Target, an Imm10 family immunity protein from Chitinilyticum (the sequence may be one domain of it): MPDAFHPIRVDQFHASHDSDEDILTVAFAEGNDPDPENYLILESGEPDELGRCYFEIGDRANSGYDGFAGWSLAGRQIVLHFTAACAQRFTCPGLVLALPDDVEIATVTAALQQALGITAPPLGQHTWPPILP
Starting binder, a 71-residue minibinder: NEEEGETEAEKKKRRRIRRLQKQIGHLFRKFEFNKFIMAKQGDPEKERAAIAKFIPEYPELQRQLFEAKLQ

The predicted pose of the binder on its target:
């Protein structure tokens, strides 16, 4: 079975910081349902024995820590690559976040850089160009 | 403020407490995101359905945490 990236149209985007626990939450959801079925939640905080960045994709069962190896921007799409372990677990290479025109790319990419603690791949090692100033 | 030389039982208890605390936090922040989406809506039935889905899990996790701390 060919693997395909799992798409999420970003109809909802939210980022916030909980100063009491020093946790950054970055969340994406498709549609306007208050209980979305197609979503990504990232929670980044101080690393511990469980990990640094919690992720949850569509269901609390589809969750873990530190599941992404990198990401890149191609036009208005953000491609998130799973680690090898998560790609095997989910039988999926990663996620694609499709940003509608009313979503500011710079705001989303800044939030992802903060939450994931990783940057776009170096120039020339990815099929999409890196994020440039 | 944990002392050096924790027994294996004490380590297991501490790890269970931390995992429960993490689970409660993740559920709370997921609920906050759902409320953010609700704030953009005007559909009270969808809001109630979303709230009802998360309410039972939250008290059960809090109960488990309370019991774990008592042991």
């Amino acid at each position: 079975m060919p693997d395909a990236f799992h798409p999420i149209r970003v109809d909802q985007f939210h980022a916030s910081h909980d100063s009491d626990e020093d946790i950054l939450t970055v969340a994406f959801a498709e549609g306007n349902d208050p209980d979305p079925e197609n979503y990504l939640i990232l929670e980044s905080g101080e690393p511990d024995e469980l990990g640094r960045c919690y992720f949850e994709i569509g269901d609390r069962a589809n969750s873990g820590y530190d599941g992404f190896a990198g990401w890149s921007l191609a036009g208005r799409q953000i491609v998130l690559h799973f680690t090898a372990a998560c790609a095997q677990r989910f039988t999926c290479p990663g996620l694609v976040l499709a940003l509608p025109d009313d979503v500011e790319i710079a705001t989303v990419t800044a939030a992802l850089q903060q939450a994931l603690g990783i940057t776009a791949p170096p120039l020339g090692q990815h099929t999409w160009p890196p994020i440039l100033p | 403020n944990e002392e050096e030389g924790e027994t294996e039982a004490e380590k297991k208890k501490r790890r269970r407490i931390r995992r429960l605390q993490k689970q409660i936090g993740h559920l709370f922040r997921k609920f906050e995101f759902n409320k953010f989406i609700m704030a953009k809506q005007g559909d009270p039935e969808k809001e109630r359905a979303a709230i009802a889905k998360f309410i039972p899990e939250y008290p059960e996790l809090q109960r488990q945490l309370f019991e774990a701390k008592l042991q």

The structures and binding outcomes described here all come from computer prediction; none was measured at the bench.

The binder approached the target mainly with its first long helix, and a second helix added contacts at one edge. The target's site was a strand surface with loops around it. At its center lay a mostly greasy patch, where the binder's Phe33 was modelled against the target's Gln12, His14, Ala27, Phe28, Ala29 and Ile41. Acidic residues surrounded it: Glu21, Glu43 and Glu56 on or near the strands, Asp35, Asp48 and Glu49 in loops. The binder's Arg29, Lys30, Lys22 and Lys53 faced several of these. At another edge, the target's Pro34 and Pro36 met the end of helix 1 and part of helix 2.

In each round, one or two substitutions were made in the best design so far, and the result was compared with it.

## Round 1: L27Q/M38I

Both substitutions were in helix 1. Leu27 only grazed the target's Arg60, while Met38 lay against Pro34.

Of the two, the best design so far and the L27Q/M38I variant, neither was predicted to be the better binder. Gln27 made fuller contact with Arg60, and Ile38 kept Met38's place on Pro34. Ile38 is still a greasy side chain, which probably suits the proline equally well.

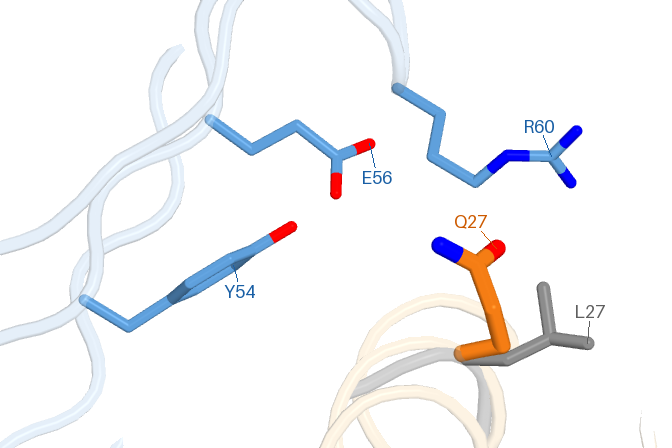
Close-up of L27Q, with the old side chain in gray, the new one in orange and the target's Tyr54, Glu56 and Arg60 in blue. In every panel, a dashed line is a polar contact in that particular model; the description keeps to bonds found in a majority of the models.

## Round 2: I37Y/K46F

Ile37, near the end of helix 1, touched the target's Gln12, Pro34 and Pro36. Lys46, in helix 2, lay against Pro34.

For the I37Y/K46F variant, the interface with the target was predicted to bind far worse. The model placed neither new side chain reliably, so there are no new contacts to read. Tyrosine is much bulkier than isoleucine and may not have fitted between the prolines, but the pair was tested together and the blame can't be divided.

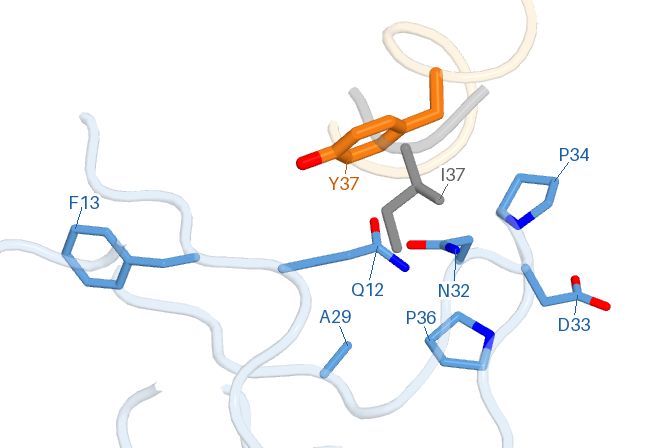
Close-up of I37Y, with the target's Gln12, Phe13, Ala29, Asn32, Asp33, Pro34 and Pro36.

## Round 3: H26F/F33Y

His26 hydrogen-bonded to the target's Glu43 and Tyr65 and also touched Tyr54. One helical turn or so further on, Phe33 covered the central greasy patch.

The binder bearing H26F/F33Y was predicted to underperform the best design so far by a large margin. Its contacts could not be read with any confidence. One plausible reason is polarity: phenylalanine cannot replace histidine's hydrogen bonds, and tyrosine brings a hydroxyl to a mostly greasy patch. Which change mattered more is unknown.

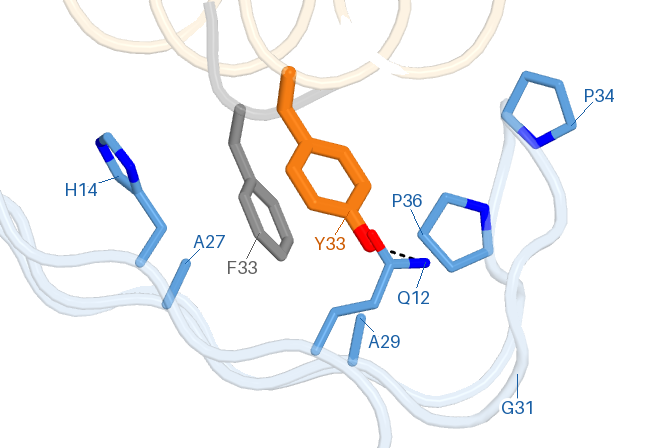
Close-up of F33Y, with the target's Gln12, His14, Ala27, Ala29, Gly31, Pro34 and Pro36.

## Round 4: I37V/E57K

Ile37 came up again, still touching Gln12, Pro34 and Pro36. Glu57, in helix 2, formed a salt bridge with the target's Arg60.

Carrying I37V/E57K, the binder was predicted to bind worse than the best design so far. The new side chains had no dependable placement. E57K put a positive charge where a negative one had faced Arg60, so repulsion is a likely contributor. Valine's smaller size may also have cost something at position 37.

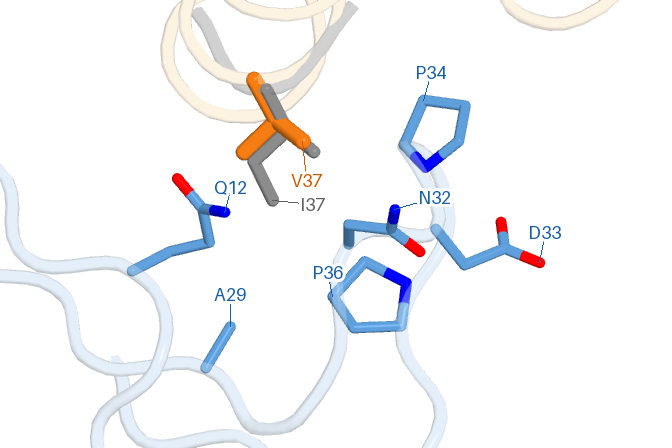
Close-up of I37V, with the target's Gln12, Ala29, Asn32, Asp33, Pro34 and Pro36.

## Round 5: M38T/E57N

Met38 rested on the target's Pro34, and Glu57 held its salt bridge with Arg60.

Of the two, the best design so far and the M38T/E57N variant, neither was predicted to be the better binder. Thr38 made only slight contact with Pro34, and Asn57 had no lasting partner. Elsewhere, Leu27 moved onto Arg60, and Lys30 exchanged its bonds to Tyr39 and Glu56 for a salt bridge with Asp35. These gains may have offset the losses.

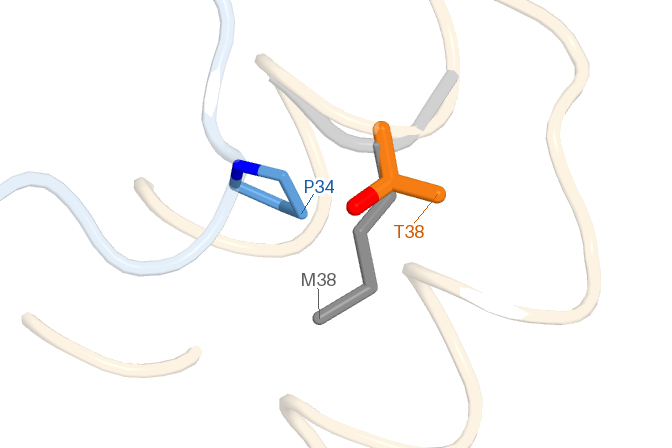
Close-up of M38T, with the target's Pro34.

## Round 6: A50F

Ala50, in helix 2, sat at the margin of the interface, just reaching the target's Pro34 and Asp35.

For the A50F variant, the interface with the target was predicted to bind no differently. Despite its size, Phe50 reached Pro34 and Asp35 no better than alanine had. The binder's Asn34 gained a hydrogen bond to the backbone of Pro34, with no visible benefit. A large ring that finds little new surface would be expected to add little.

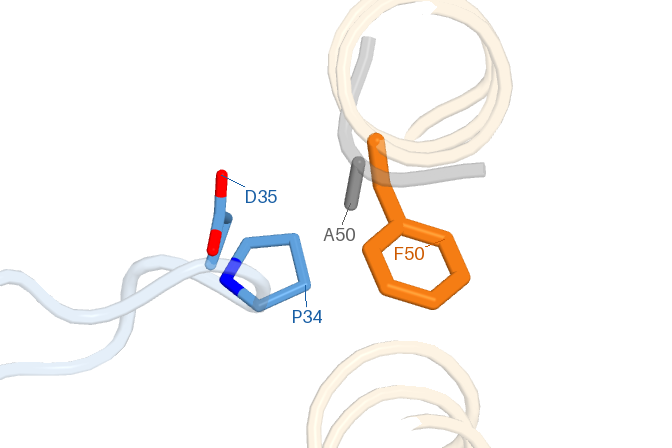
Close-up of A50F, with the target's Pro34 and Asp35.

## Round 7: L61P

Leu61, further along helix 2, had only a marginal contact with the target's Arg60.

The binder bearing L61P was predicted to perform like the best design so far. Pro61 touched nothing consistently. Lys46 came off Pro34, Leu27 settled on Arg60, and Lys30 again turned from Tyr39 and Glu56 to Asp35. Proline often disturbs a helix, but here little binding surface was at stake, which may be why the change was tolerated.

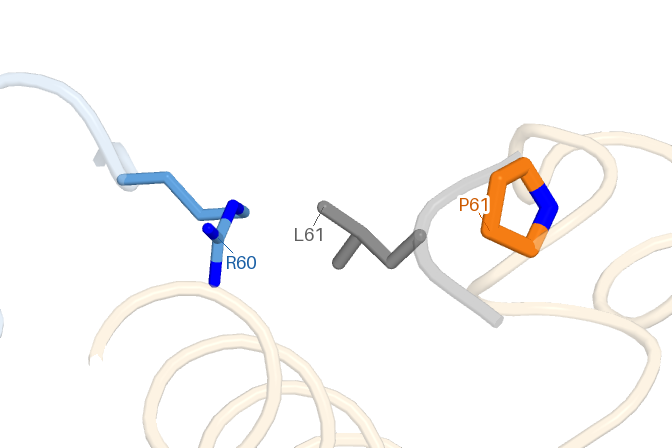
Close-up of L61P, with the target's Arg60.

## Round 8: K22F/K30F

Both lysines were in helix 1. Lys22 paired with the target's Asp48 and lay on Leu50. Lys30 bonded to Tyr39 and Glu56 and lay along Ile41.

Carrying K22F/K30F, the binder was predicted to bind far worse than the best design so far. The model offered no clear position for either phenylalanine. The substitutions removed two positive charges that had faced acidic residues, a likely reason for the loss, though the two positions can't be separated.

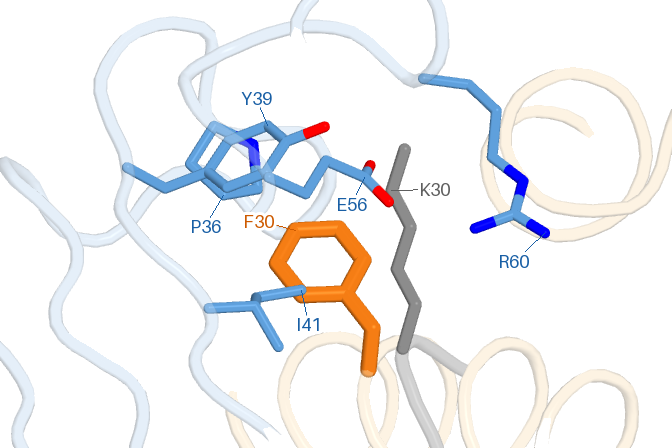
Close-up of K30F, with the target's Pro36, Tyr39, Ile41, Glu56 and Arg60.

## Round 9: R29Y/E57Q

Arg29, in the middle of helix 1, made salt bridges with the target's Glu21 and Glu43 and covered part of Ile23. Glu57 paired with Arg60.

Of the two, the best design so far and the R29Y/E57Q variant, the better binder by a wide margin was predicted to be the best design so far. The variant's contacts were too uncertain to interpret. Tyrosine is neutral and cannot pair with two glutamates as arginine did, which may explain much of the drop, but E57Q also removed a charge.

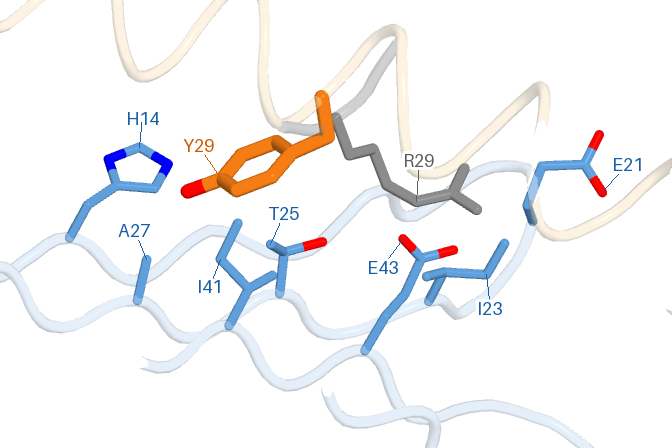
Close-up of R29Y, with the target's His14, Glu21, Ile23, Thr25, Ala27, Ile41 and Glu43.

## Round 10: K30R/A50R

Lys30 had its bonds to the target's Tyr39 and Glu56, while Ala50 brushed Pro34 and Asp35.

For the K30R/A50R variant, the interface with the target was predicted to bind far worse. Neither arginine was placed convincingly. Since K30R keeps the positive charge, loss of charge can't be the explanation. Arginine's greater bulk might be, at either position, but this pair doesn't show which.

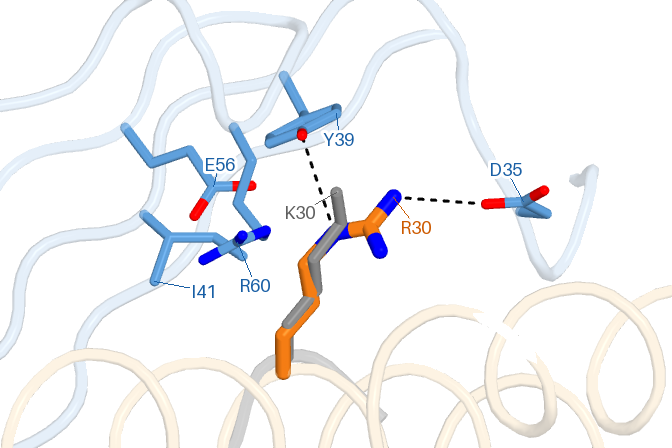
Close-up of K30R, with the target's Asp35, Tyr39, Ile41, Glu56 and Arg60.

## Round 11: K30S

This time Lys30 was changed alone, with the same contacts to the target's Tyr39, Ile41 and Glu56 at stake.

The binder bearing K30S was predicted to underperform the best design so far by a large margin. Ser30 had no trustworthy position. Serine is short and uncharged, so it probably could not replace lysine's reach or its pairing with an acid. With no second substitution, the loss belongs to position 30.

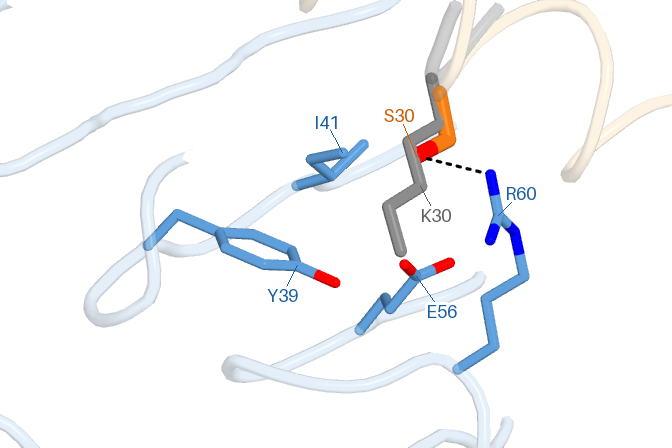
Close-up of K30S, with the target's Tyr39, Ile41, Glu56 and Arg60.

## Round 12: Q41V

Gln41, at the end of helix 1, lay against the target's Asn32.

Carrying Q41V, the binder was predicted to bind far better than the best design so far, and it became the new best. Val41 still touched Asn32, and the binder's Asn34 gained a hydrogen bond to the backbone of Pro34. That same bond had appeared with A50F without any benefit, so the contacts don't account for so large a gain.

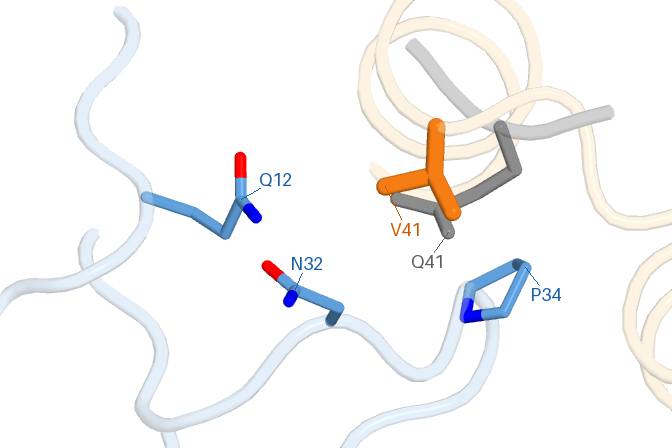
Close-up of Q41V, with the target's Gln12, Asn32 and Pro34.

## Round 13: N34Q

In the design now carrying Val41, Asn34 touched the target's Pro34 and hydrogen-bonded to its backbone.

Of the two, the best design so far and the N34Q variant, neither was predicted to be the better binder. Gln34 kept both interactions, while the neighboring Ile37 lost its contact with Pro36. Glutamine has the same amide group on a slightly longer chain, which probably explains the near-equivalence. Asn34 stayed.

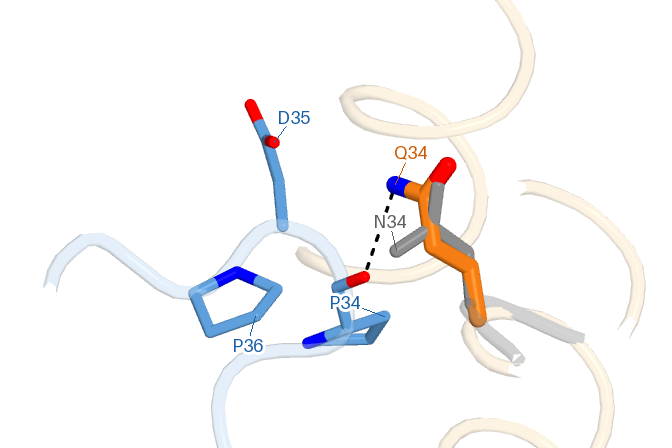
Close-up of N34Q, with the target's Pro34, Asp35 and Pro36.

## Round 14: E8P/R18L

Glu8, early in helix 1, had no steady contact with the target. Arg18, further along, formed a salt bridge with Glu49.

For the E8P/R18L variant, the interface with the target was predicted to bind better, and both substitutions were carried forward. Pro8 still touched nothing, while Leu18 covered Glu49 and Leu50. Greasy contact with Leu50 may have repaid the lost salt bridge, but E8P could have contributed indirectly.

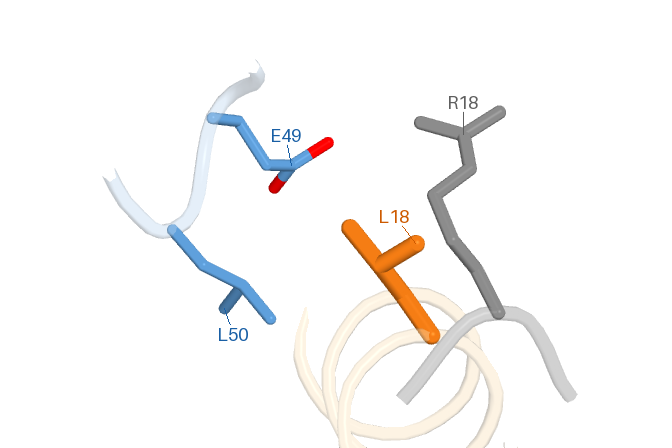
Close-up of R18L, with the target's Glu49 and Leu50.

## Round 15: E57D

Glu57 was changed alone, its salt bridge with the target's Arg60 still in place.

The binder bearing E57D was predicted to underperform the best design so far. Asp57 scarcely met Arg60. Aspartate has the same charge on a shorter side chain, so reach is a plausible reason. It is an incomplete one, because E57N had lost this contact without penalty in the earlier background, alongside M38T.

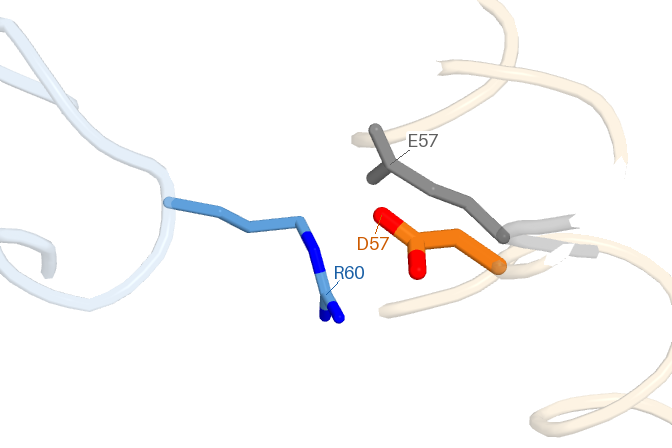
Close-up of E57D, with the target's Arg60.

## Round 16: R29K/V41L

Arg29 paired with the target's Glu21 and Glu43 and touched Ile23. Val41 lay on Asn32.

Carrying R29K/V41L, the binder was predicted to bind worse than the best design so far. Lys29 paired with Asp18 and Glu21, but only touched Glu43 and left Ile23. Leu41 shifted from Asn32 to Pro34. Positive charge alone may not replace arginine's broader contact, though V41L could equally be at fault.

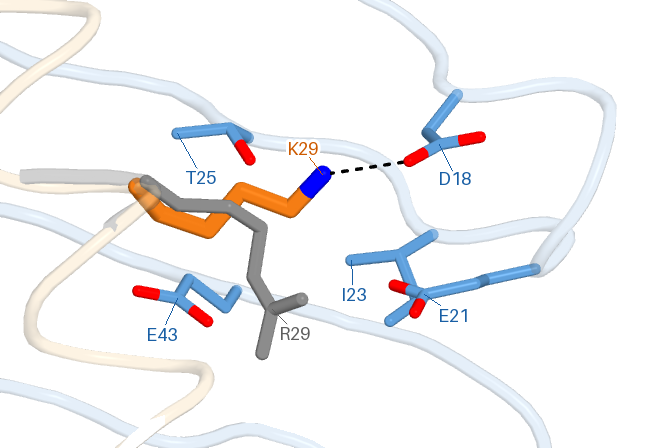
Close-up of R29K, with the target's Asp18, Glu21, Ile23, Thr25 and Glu43.

## Round 17: L18V

Leu18, in helix 1, covered the target's Glu49 and Leu50.

Of the two, the best design so far and the L18V variant, the better binder was predicted to be the best design so far. Val18 made only faint contact with either residue. Valine is greasy but smaller, so it probably covered too little of the surface.

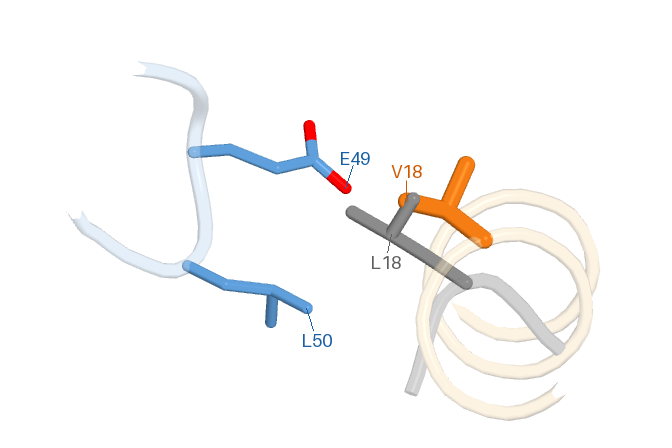
Close-up of L18V, with the target's Glu49 and Leu50.

## The final design

The overall best was the design from round 14, which differs from the start by E8P, R18L and Q41V and was predicted to bind far better.

Final binder: NEEEGETPAEKKKRRRILRLQKQIGHLFRKFEFNKFIMAKVGDPEKERAAIAKFIPEYPELQRQLFEAKLQ

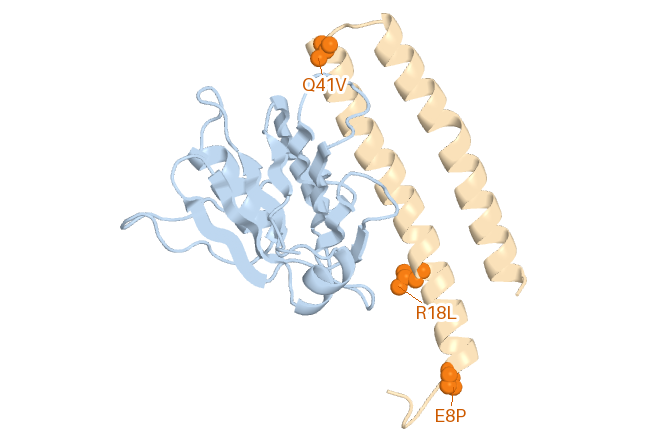
The whole final complex, with the target in pale blue, the binder in pale orange and the side chains that differ from the start as orange spheres.

## What this target wants from a binder

The predictions favor a helix that sets a greasy center among positive charges. Phe33 fills the center, and His26 beside it bonds to the target's Glu43 and Tyr65. Changing both together was costly, so keeping both is the cautious choice.

Position 30 has the clearest evidence: lysine is favored, and serine alone was far worse. Lysine could pair with either Glu56 or Asp35. Arginine and phenylalanine also failed there, but only alongside other changes. At position 29, arginine facing Glu21 and Glu43 is favored over tyrosine or lysine, with the same reservation.

Near Leu50, position 18 favors leucine over valine. Leucine's advantage over arginine is less certain, because it arrived with E8P. Near Pro34 and Pro36, isoleucine is the safe choice at position 37, although both alternatives were tested in pairs. Position 38 is more forgiving, and position 34 accepts asparagine or glutamine. At position 41, valine is strongly favored over glutamine, for reasons the contacts don't reveal.

At position 57, glutamate facing Arg60 is favored over aspartate in the later design, but the tolerated asparagine leaves its importance unsettled. The substitutions to avoid first are those that take lysine from position 30, followed by those that remove positive charge facing the target's acids or put it opposite Arg60. Extra bulk at the margin, as with A50F, is not expected to help by itself.